Target, a DUF952 domain-containing protein from Gammaproteobacteria: MKKLYHIVNKSELETILQTQEYTPASLGSEGFVHLAYYEQLQTIISQFFVAATGVCLLEIDPNKLNFEVKNEAPAGIENDGNLYPHLYGPLQTRAVSRVYELTIDSQGNFQEDELEVKLF

Starting design, a 78-residue minibinder: MSERSRLAREYVEIGRRWPPELIEPGTSADEHYSFLTMALRVAKDPDPSEEAFERVEQAFLRERDAVEELRERKRREQ

A model of the two together, with the target as the first chain:
Amino acid sequence: MKKLYHIVNKSELETILQTQEYTPASLGSEGFVHLAYYEQLQTIISQFFVAATGVCLLEIDPNKLNFEVKNEAPAGIENDGNLYPHLYGPLQTRAVSRVYELTIDSQGNFQEDELEVKLF
Amino acid sequence: MSERSRLAREYVEIGRRWPPELIEPGTSADEHYSFLTMALRVAKDPDPSEEAFERVEQAFLRERDAVEELRERKRREQ
């Protein structure tokens, strides 16, 4: 199965990874957690995270999630016509397989660098 | 086009221009993403509900306040 990705603050990593499950604010406000396939990251970053600092990716193994992932029309991402994965429950942190820090330029181009973090 | 969808479009245009380094320490990346996606959905709806619009407006105001707080801190640290 394809890996999934979730965008978080670097400042939140320690707290997230020290718990068994992570409940981002979007779960309360929208009813699901925003995920993405790797090829969708450029669209998300270029629309919402241009020149952002302190941004990390959680790489997620979908086989270790406890809640349904639905591929649905994006809530507001324009112009790509693709469905985006939405997780309908908290993210199990044991599903995180890798963590990357992003360097994002003023054009929305990004480079990921793997972080050395303790995973469960 | 409704006034709610017009205002939501304005919130998107403003929010996209906020420097995302303000996500630390003011807001989370997830909150910023969620705000912009909800605002875009409302902006595209020809007749959005009051509840959907108010949720977007509250998210916009919270992010605006975080941006203003960070800008104020940076001026004092000069």

The site centers on the target's H34, I44, F48 and F49, flanked by N9, the P24 to E30 segment and the A75 to E78 loop. The binder engages it mainly through helix 2. All structures and binding effects here come from computation, not experiment. Mutations are always in the binder, and each variant is built on and compared with the running best.

The first variant combines R16->H in helix 1 with S34->F and T37->S in helix 2. R16 grazes target Q47 and F48, S34 hydrogen-bonds to target S29 and E30, and T37 rests against target H34, F48 and A75. It ranks far lower, with no reliable placement on the target. Phenylalanine cannot make serine's side-chain hydrogen bonds, which may contribute.

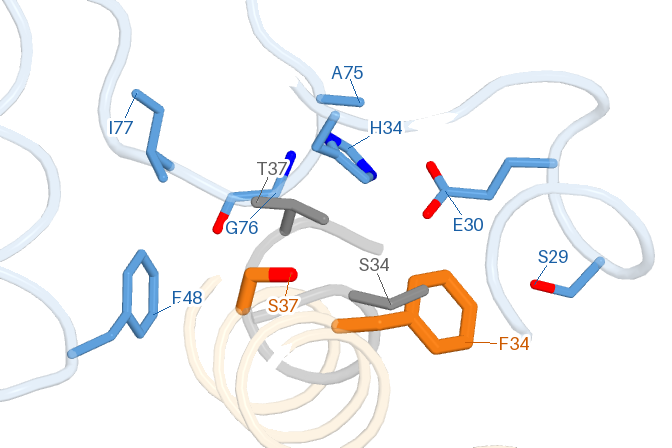
T37->S and S34->F near target S29, E30 and H34, with old side chains gray, new ones orange and target residues blue. Throughout, dashed lines are the polar contacts of just the one model drawn; only those that persist from model to model count as bonds in the text.

Next come P20->M, Y33->I and R41->V. P20 in helix 1 brushes target V50 and A52, while in helix 2, Y33 nestles among target H34, I44, F48 and F49, and R41 meets target A75. The set is predicted to be harmful. M20 reaches target F49, but I33 loses target H34 and I44, suggesting that isoleucine is too short for this pocket.

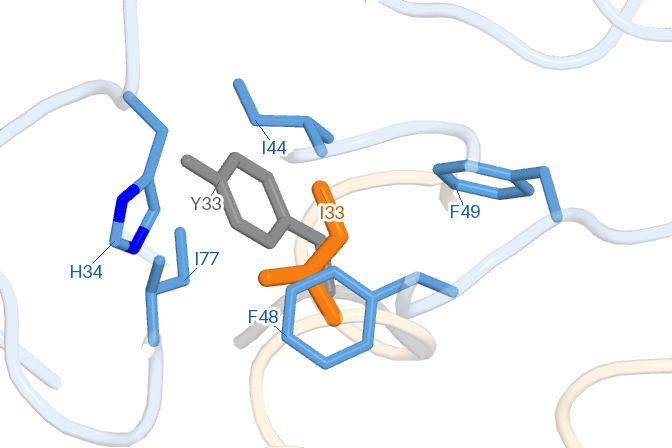
Y33->I among target H34, I44, F48 and F49.

E21->M changes a helix 1 residue with no lasting contact, and R41->W changes the neighbor of target A75. The pair is predicted to be neutral. M21 stays off the target, and W41 simply takes over arginine's contact.

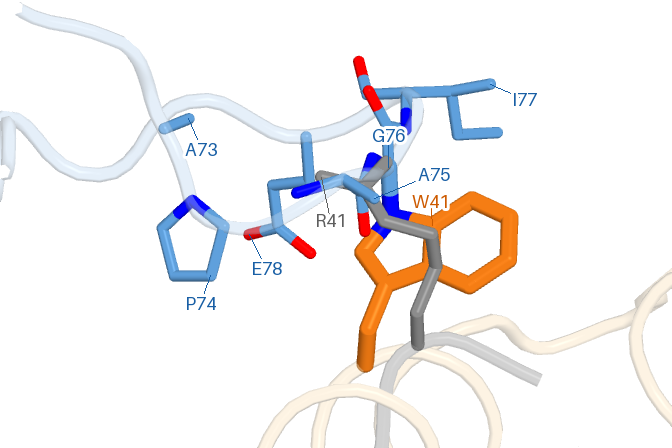
R41->W beside target A73 to E78.

R16->H, E21->L and R41->Y revisit the rim, where R16 skims target Q47 and F48, E21 is free and R41 lies on target A75. The ranking hardly moves. H16 hydrogen-bonds to the backbone of target Q47 while Y41 loses contact, so small gains and losses may cancel.

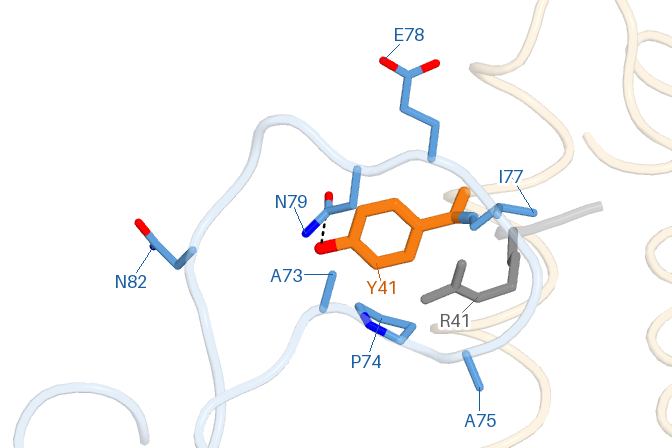
R41->Y near target A75, I77 and E78.

T37->S and L40->R alter successive turns of helix 2. T37 contacts target H34, F48 and A75, and L40 contacts target F48 and G76. This variant ranks higher and becomes the running best. S37 hydrogen-bonds to target E30 and the backbone of target A75, and R40 bridges the backbones of target Q47 and G76. Donors probably suit these exposed carbonyls, though neither mutation is tested alone.

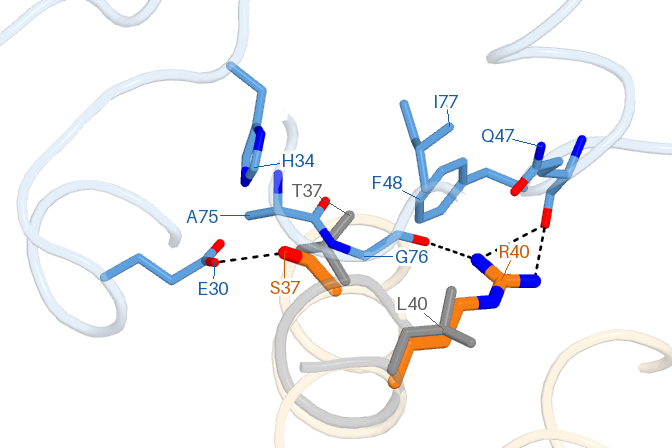
T37->S and L40->R with target E30, Q47, A75 and G76.

I23->V ends helix 1, and A29->I and D30->N begin helix 2. I23 lightly touches target N9, A52, T53 and V55. A29 sits against target I7, V8 and F49, with a backbone hydrogen bond to target N9. D30 meets target P24 and hydrogen-bonds to target A25 and S26. The combination is computed to be unfavorable. V23 loses contact, I29 reaches target V55, and N30 bonds instead to target H6, Y22 and I7. Aspartate's charge may better suit the backbone amides that start the target's short helix.

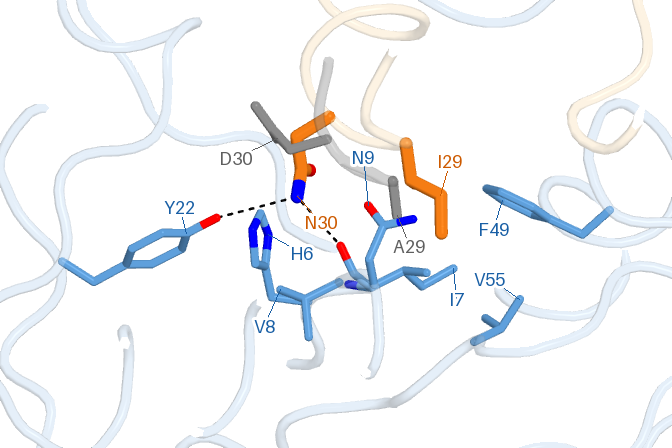
A29->I and D30->N near target H6, I7, N9 and Y22.

R16->Y and P25->G replace helix 1 residues that currently lack stable contacts, and Y33->R replaces the ring among target H34, I44, F48 and F49. The result is predicted to be strongly beneficial, and all three join the running best. Y16 lies against target Q47 and V50 and hydrogen-bonds to the backbone of target S46. R33 keeps target H34, I44 and F48 and adds a hydrogen bond to that histidine, while G25 stays off the target. Pairing nonpolar contact with a polar tip plausibly helps at both 16 and 33.

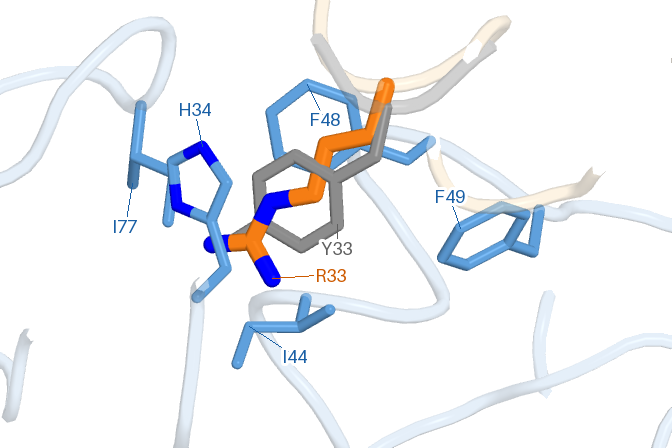
Y33->R among target H34, I44, F48 and F49.

R40->K and R55->Q exchange two arginines bonded to the target backbone, R40 at target Q47 and G76, and R55, from helix 3, at target S29. They are predicted to be harmless but bring no gain and are not kept. K40 still hydrogen-bonds to both partners, so lysine seems an adequate substitute. Q55 only grazes target S29, suggesting that bond is dispensable.

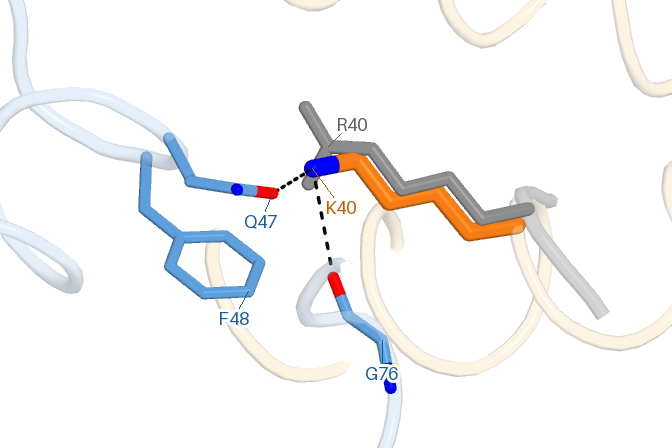
R40->K with target Q47, F48 and G76.

D30->L, R33->F and R41->E follow. D30 bonds to target A25 and S26, R33 bonds to target H34, and R41 brushes target A75. The variant ranks far lower and has no dependable bound arrangement. Removing hydrogen-bonding groups at both 30 and 33 is a likely cause.

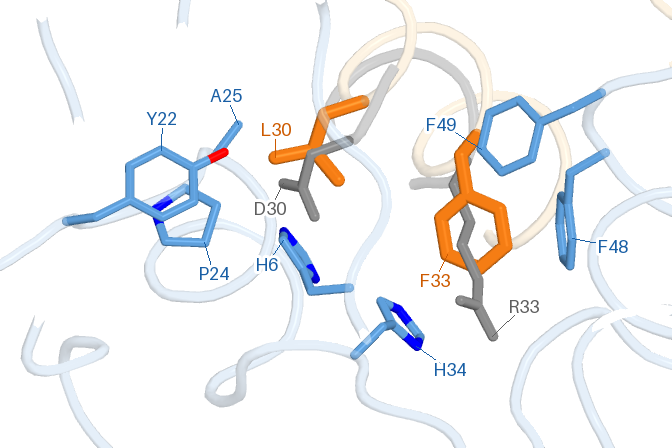
D30->L and R33->F, laid onto the earlier design's pose, near target P24, A25, H34 and F48.

R41->K and K44->R swap basic residues late in helix 2 that just reach target A75 and E78, respectively. The predicted effect is neutral. K41 has no persistent partner and R44 skims target I77, consistent with peripheral roles.

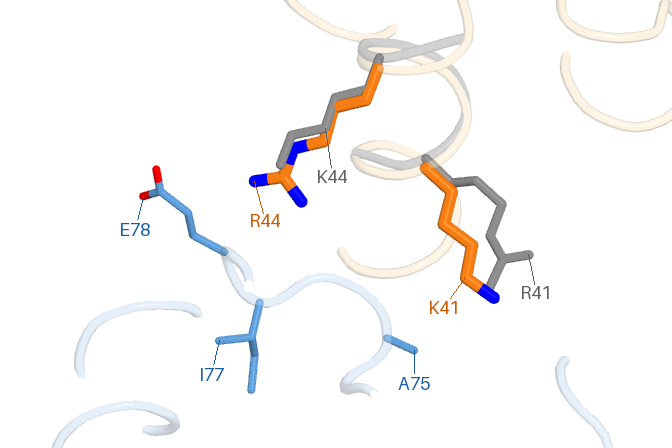
K44->R and R41->K beside target A75, I77 and E78.

Another variant carries D30->E, L36->Y and S37->G. D30 holds target A25 and S26, L36 in helix 2 leans on target F48, and S37 bonds to the backbone of target A75. It is computed to be highly unfavorable. No trustworthy complex emerges, so a misplaced carboxylate, crowding by tyrosine and a helix loosened by glycine all remain possible.

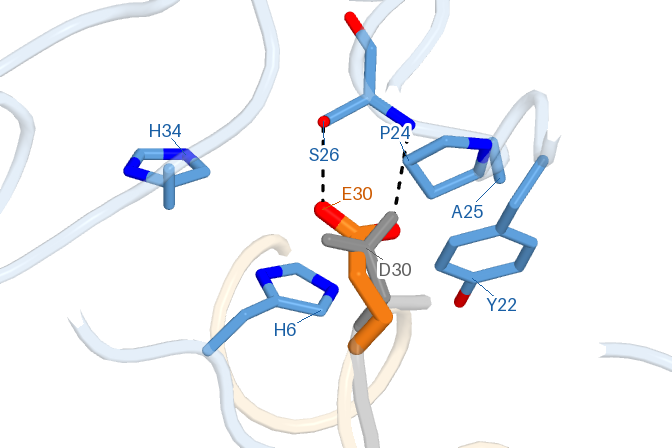
D30->E near target P24, A25 and S26.

Y16->R restores the starting residue, alongside H32->F in helix 2. Y16 engages target S46, Q47 and V50, whereas H32 only brushes target F48. This pair ranks lower. F32 settles against target F48, but R16 finds no stable partner, pointing to the missing tyrosine as the likely cost.

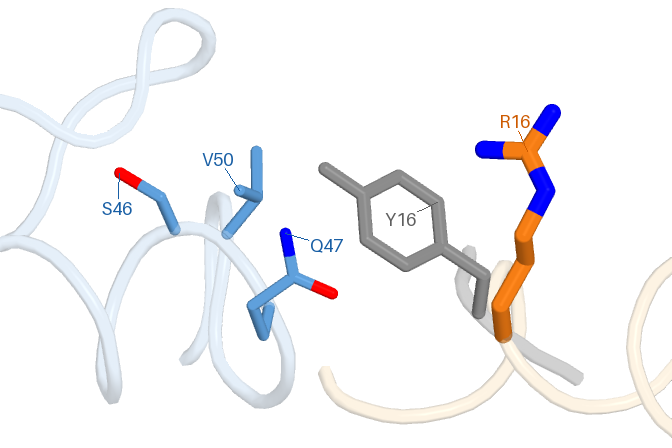
Y16->R with target S46, Q47 and V50.

Y16->L, D30->F and R33->M replace the hydrogen-bond partners of target S46, of target A25 and S26, and of target H34, respectively. Together they are predicted to be severely deleterious, and the binder cannot be placed with confidence. Hydrophobic bulk apparently does not substitute for this set of polar contacts.

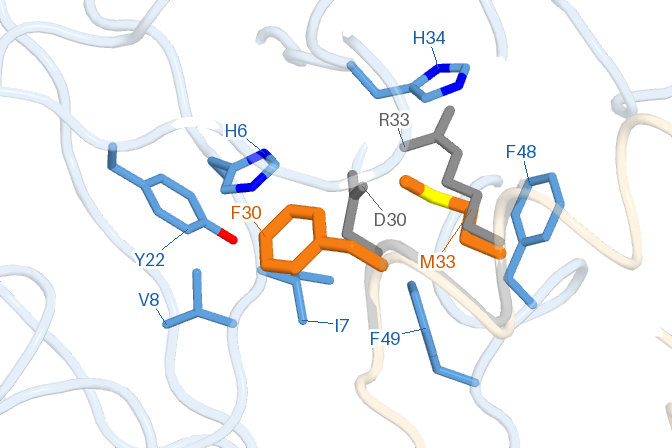
D30->F and R33->M, laid onto the earlier design's pose, near target Y22, H34 and F48.

In helix 2, E31->D shortens a residue grazing target A25, and R40->E reverses the charge facing target Q47 and G76. The variant ranks much lower, with its position on the target unresolved. Glutamate cannot donate hydrogen bonds to backbone carbonyls, making position 40 the likelier cause.

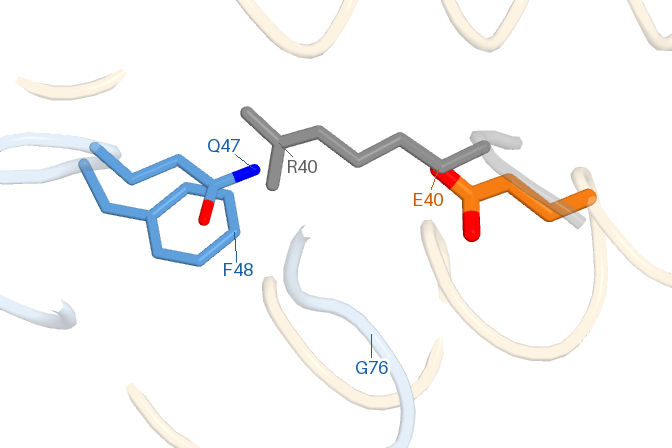
R40->E beside target Q47, F48 and G76.

A29->K, L36->K and R55->M come next. A29 adjoins target N9 and F49, L36 covers target F48, and R55 bonds to target S29. The set is predicted to be very harmful and yields no convincing complex. Burying lysine charges beside the target's phenylalanines is a plausible penalty.

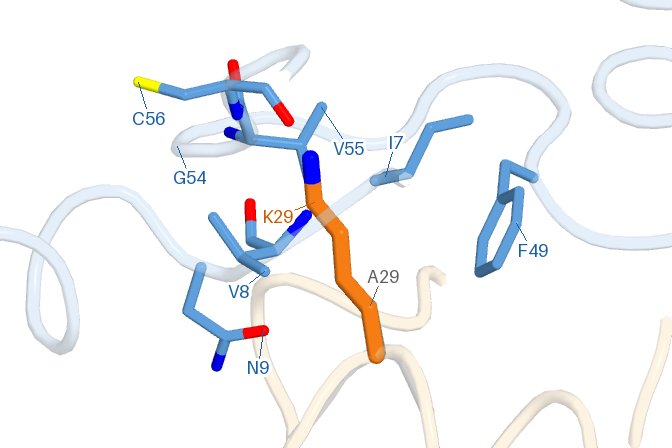
A29->K, laid onto the earlier design's pose, near target I7, N9, F49 and V55.

E31->A, R40->A and K44->T remove three charges. E31 and K44 lightly touch target A25 and E78, respectively, and R40 bridges target Q47 and G76. The computed effect is strongly unfavorable. A40 and T44 both contact the loop around target I77, but the bridge is gone, as is the bond from S37 to target A75. This again suggests that position 40 needs a long donor.

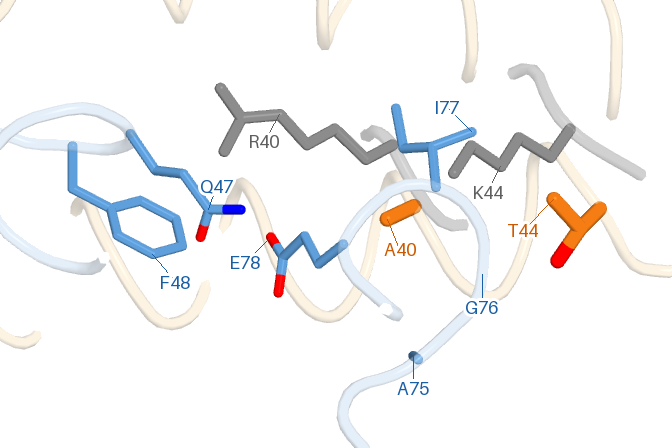
R40->A and K44->T with target Q47, G76, I77 and E78.

Y16->H is paired with S34->K. Y16 contacts target S46, Q47 and V50, and S34 bonds to target S29 and E30. The ranking falls sharply, and no reliable binding mode appears. As with phenylalanine earlier, lysine may be too large for position 34.

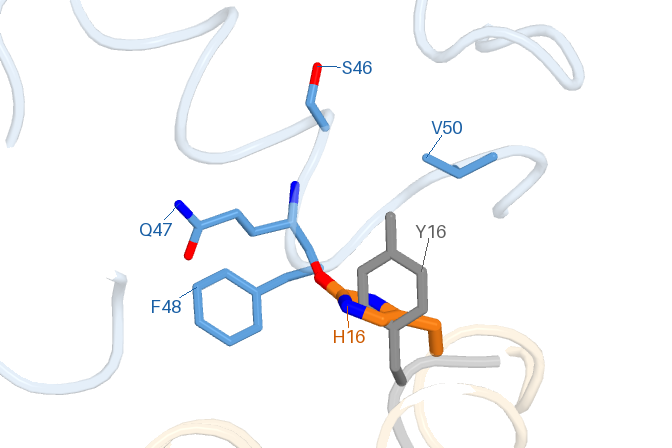
Y16->H near target S46, Q47 and V50.

Y16->H now accompanies P19->M in helix 1. Y16 spans target S46, Q47 and V50, and P19 rests on target F49 and A52. The pair is predicted to be deleterious. M19 keeps proline's partners, but H16 merely grazes target Q47, so losing tyrosine's reach probably explains the drop.

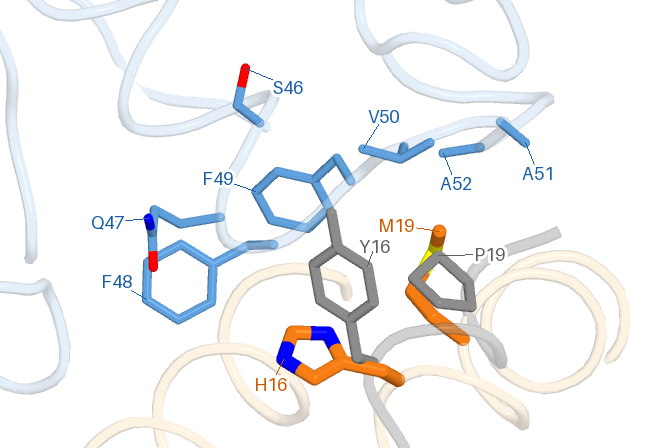
P19->M and Y16->H with target Q47, F49, V50 and A52.

The overall best carries R16->Y, P25->G, Y33->R, T37->S and L40->R: MSERSRLAREYVEIGYRWPPELIEGGTSADEHRSFLSMARRVAKDPDPSEEAFERVEQAFLRERDAVEELRERKRREQ

It ranks far higher than the start, and its interface is predicted with confidence.

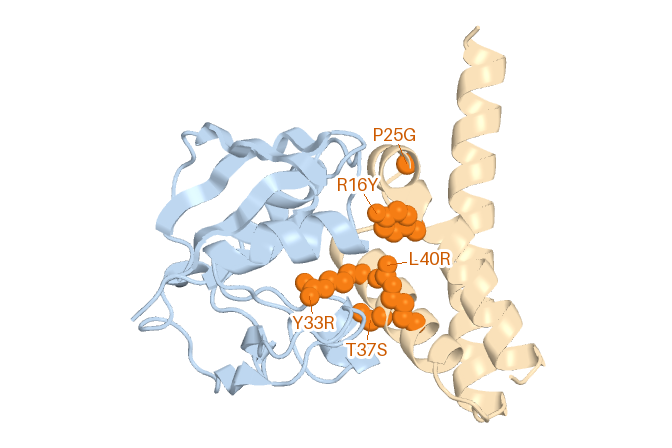
The whole final complex, with the target pale blue, the binder pale orange and side chains that differ from the start as orange spheres.

The predictions favor a binder that covers target F48 and F49 with compact nonpolar residues, here P19, A29 and L36, and surrounds them with hydrogen bonds, many to the target backbone. On the binder, that means tyrosine at 16, aspartate at 30, arginine at 33, small hydroxyl side chains at 34 and 37, and arginine or lysine at 40. Positions 21, 41, 44 and 55 appear more tolerant.

Because the mutations come in groups, each preference is an inference. The predictions argue against replacing Y16 or D30, using purely hydrophobic residues at 33, enlarging 34, placing lysine at 29 and 36, or making 40 short or acidic.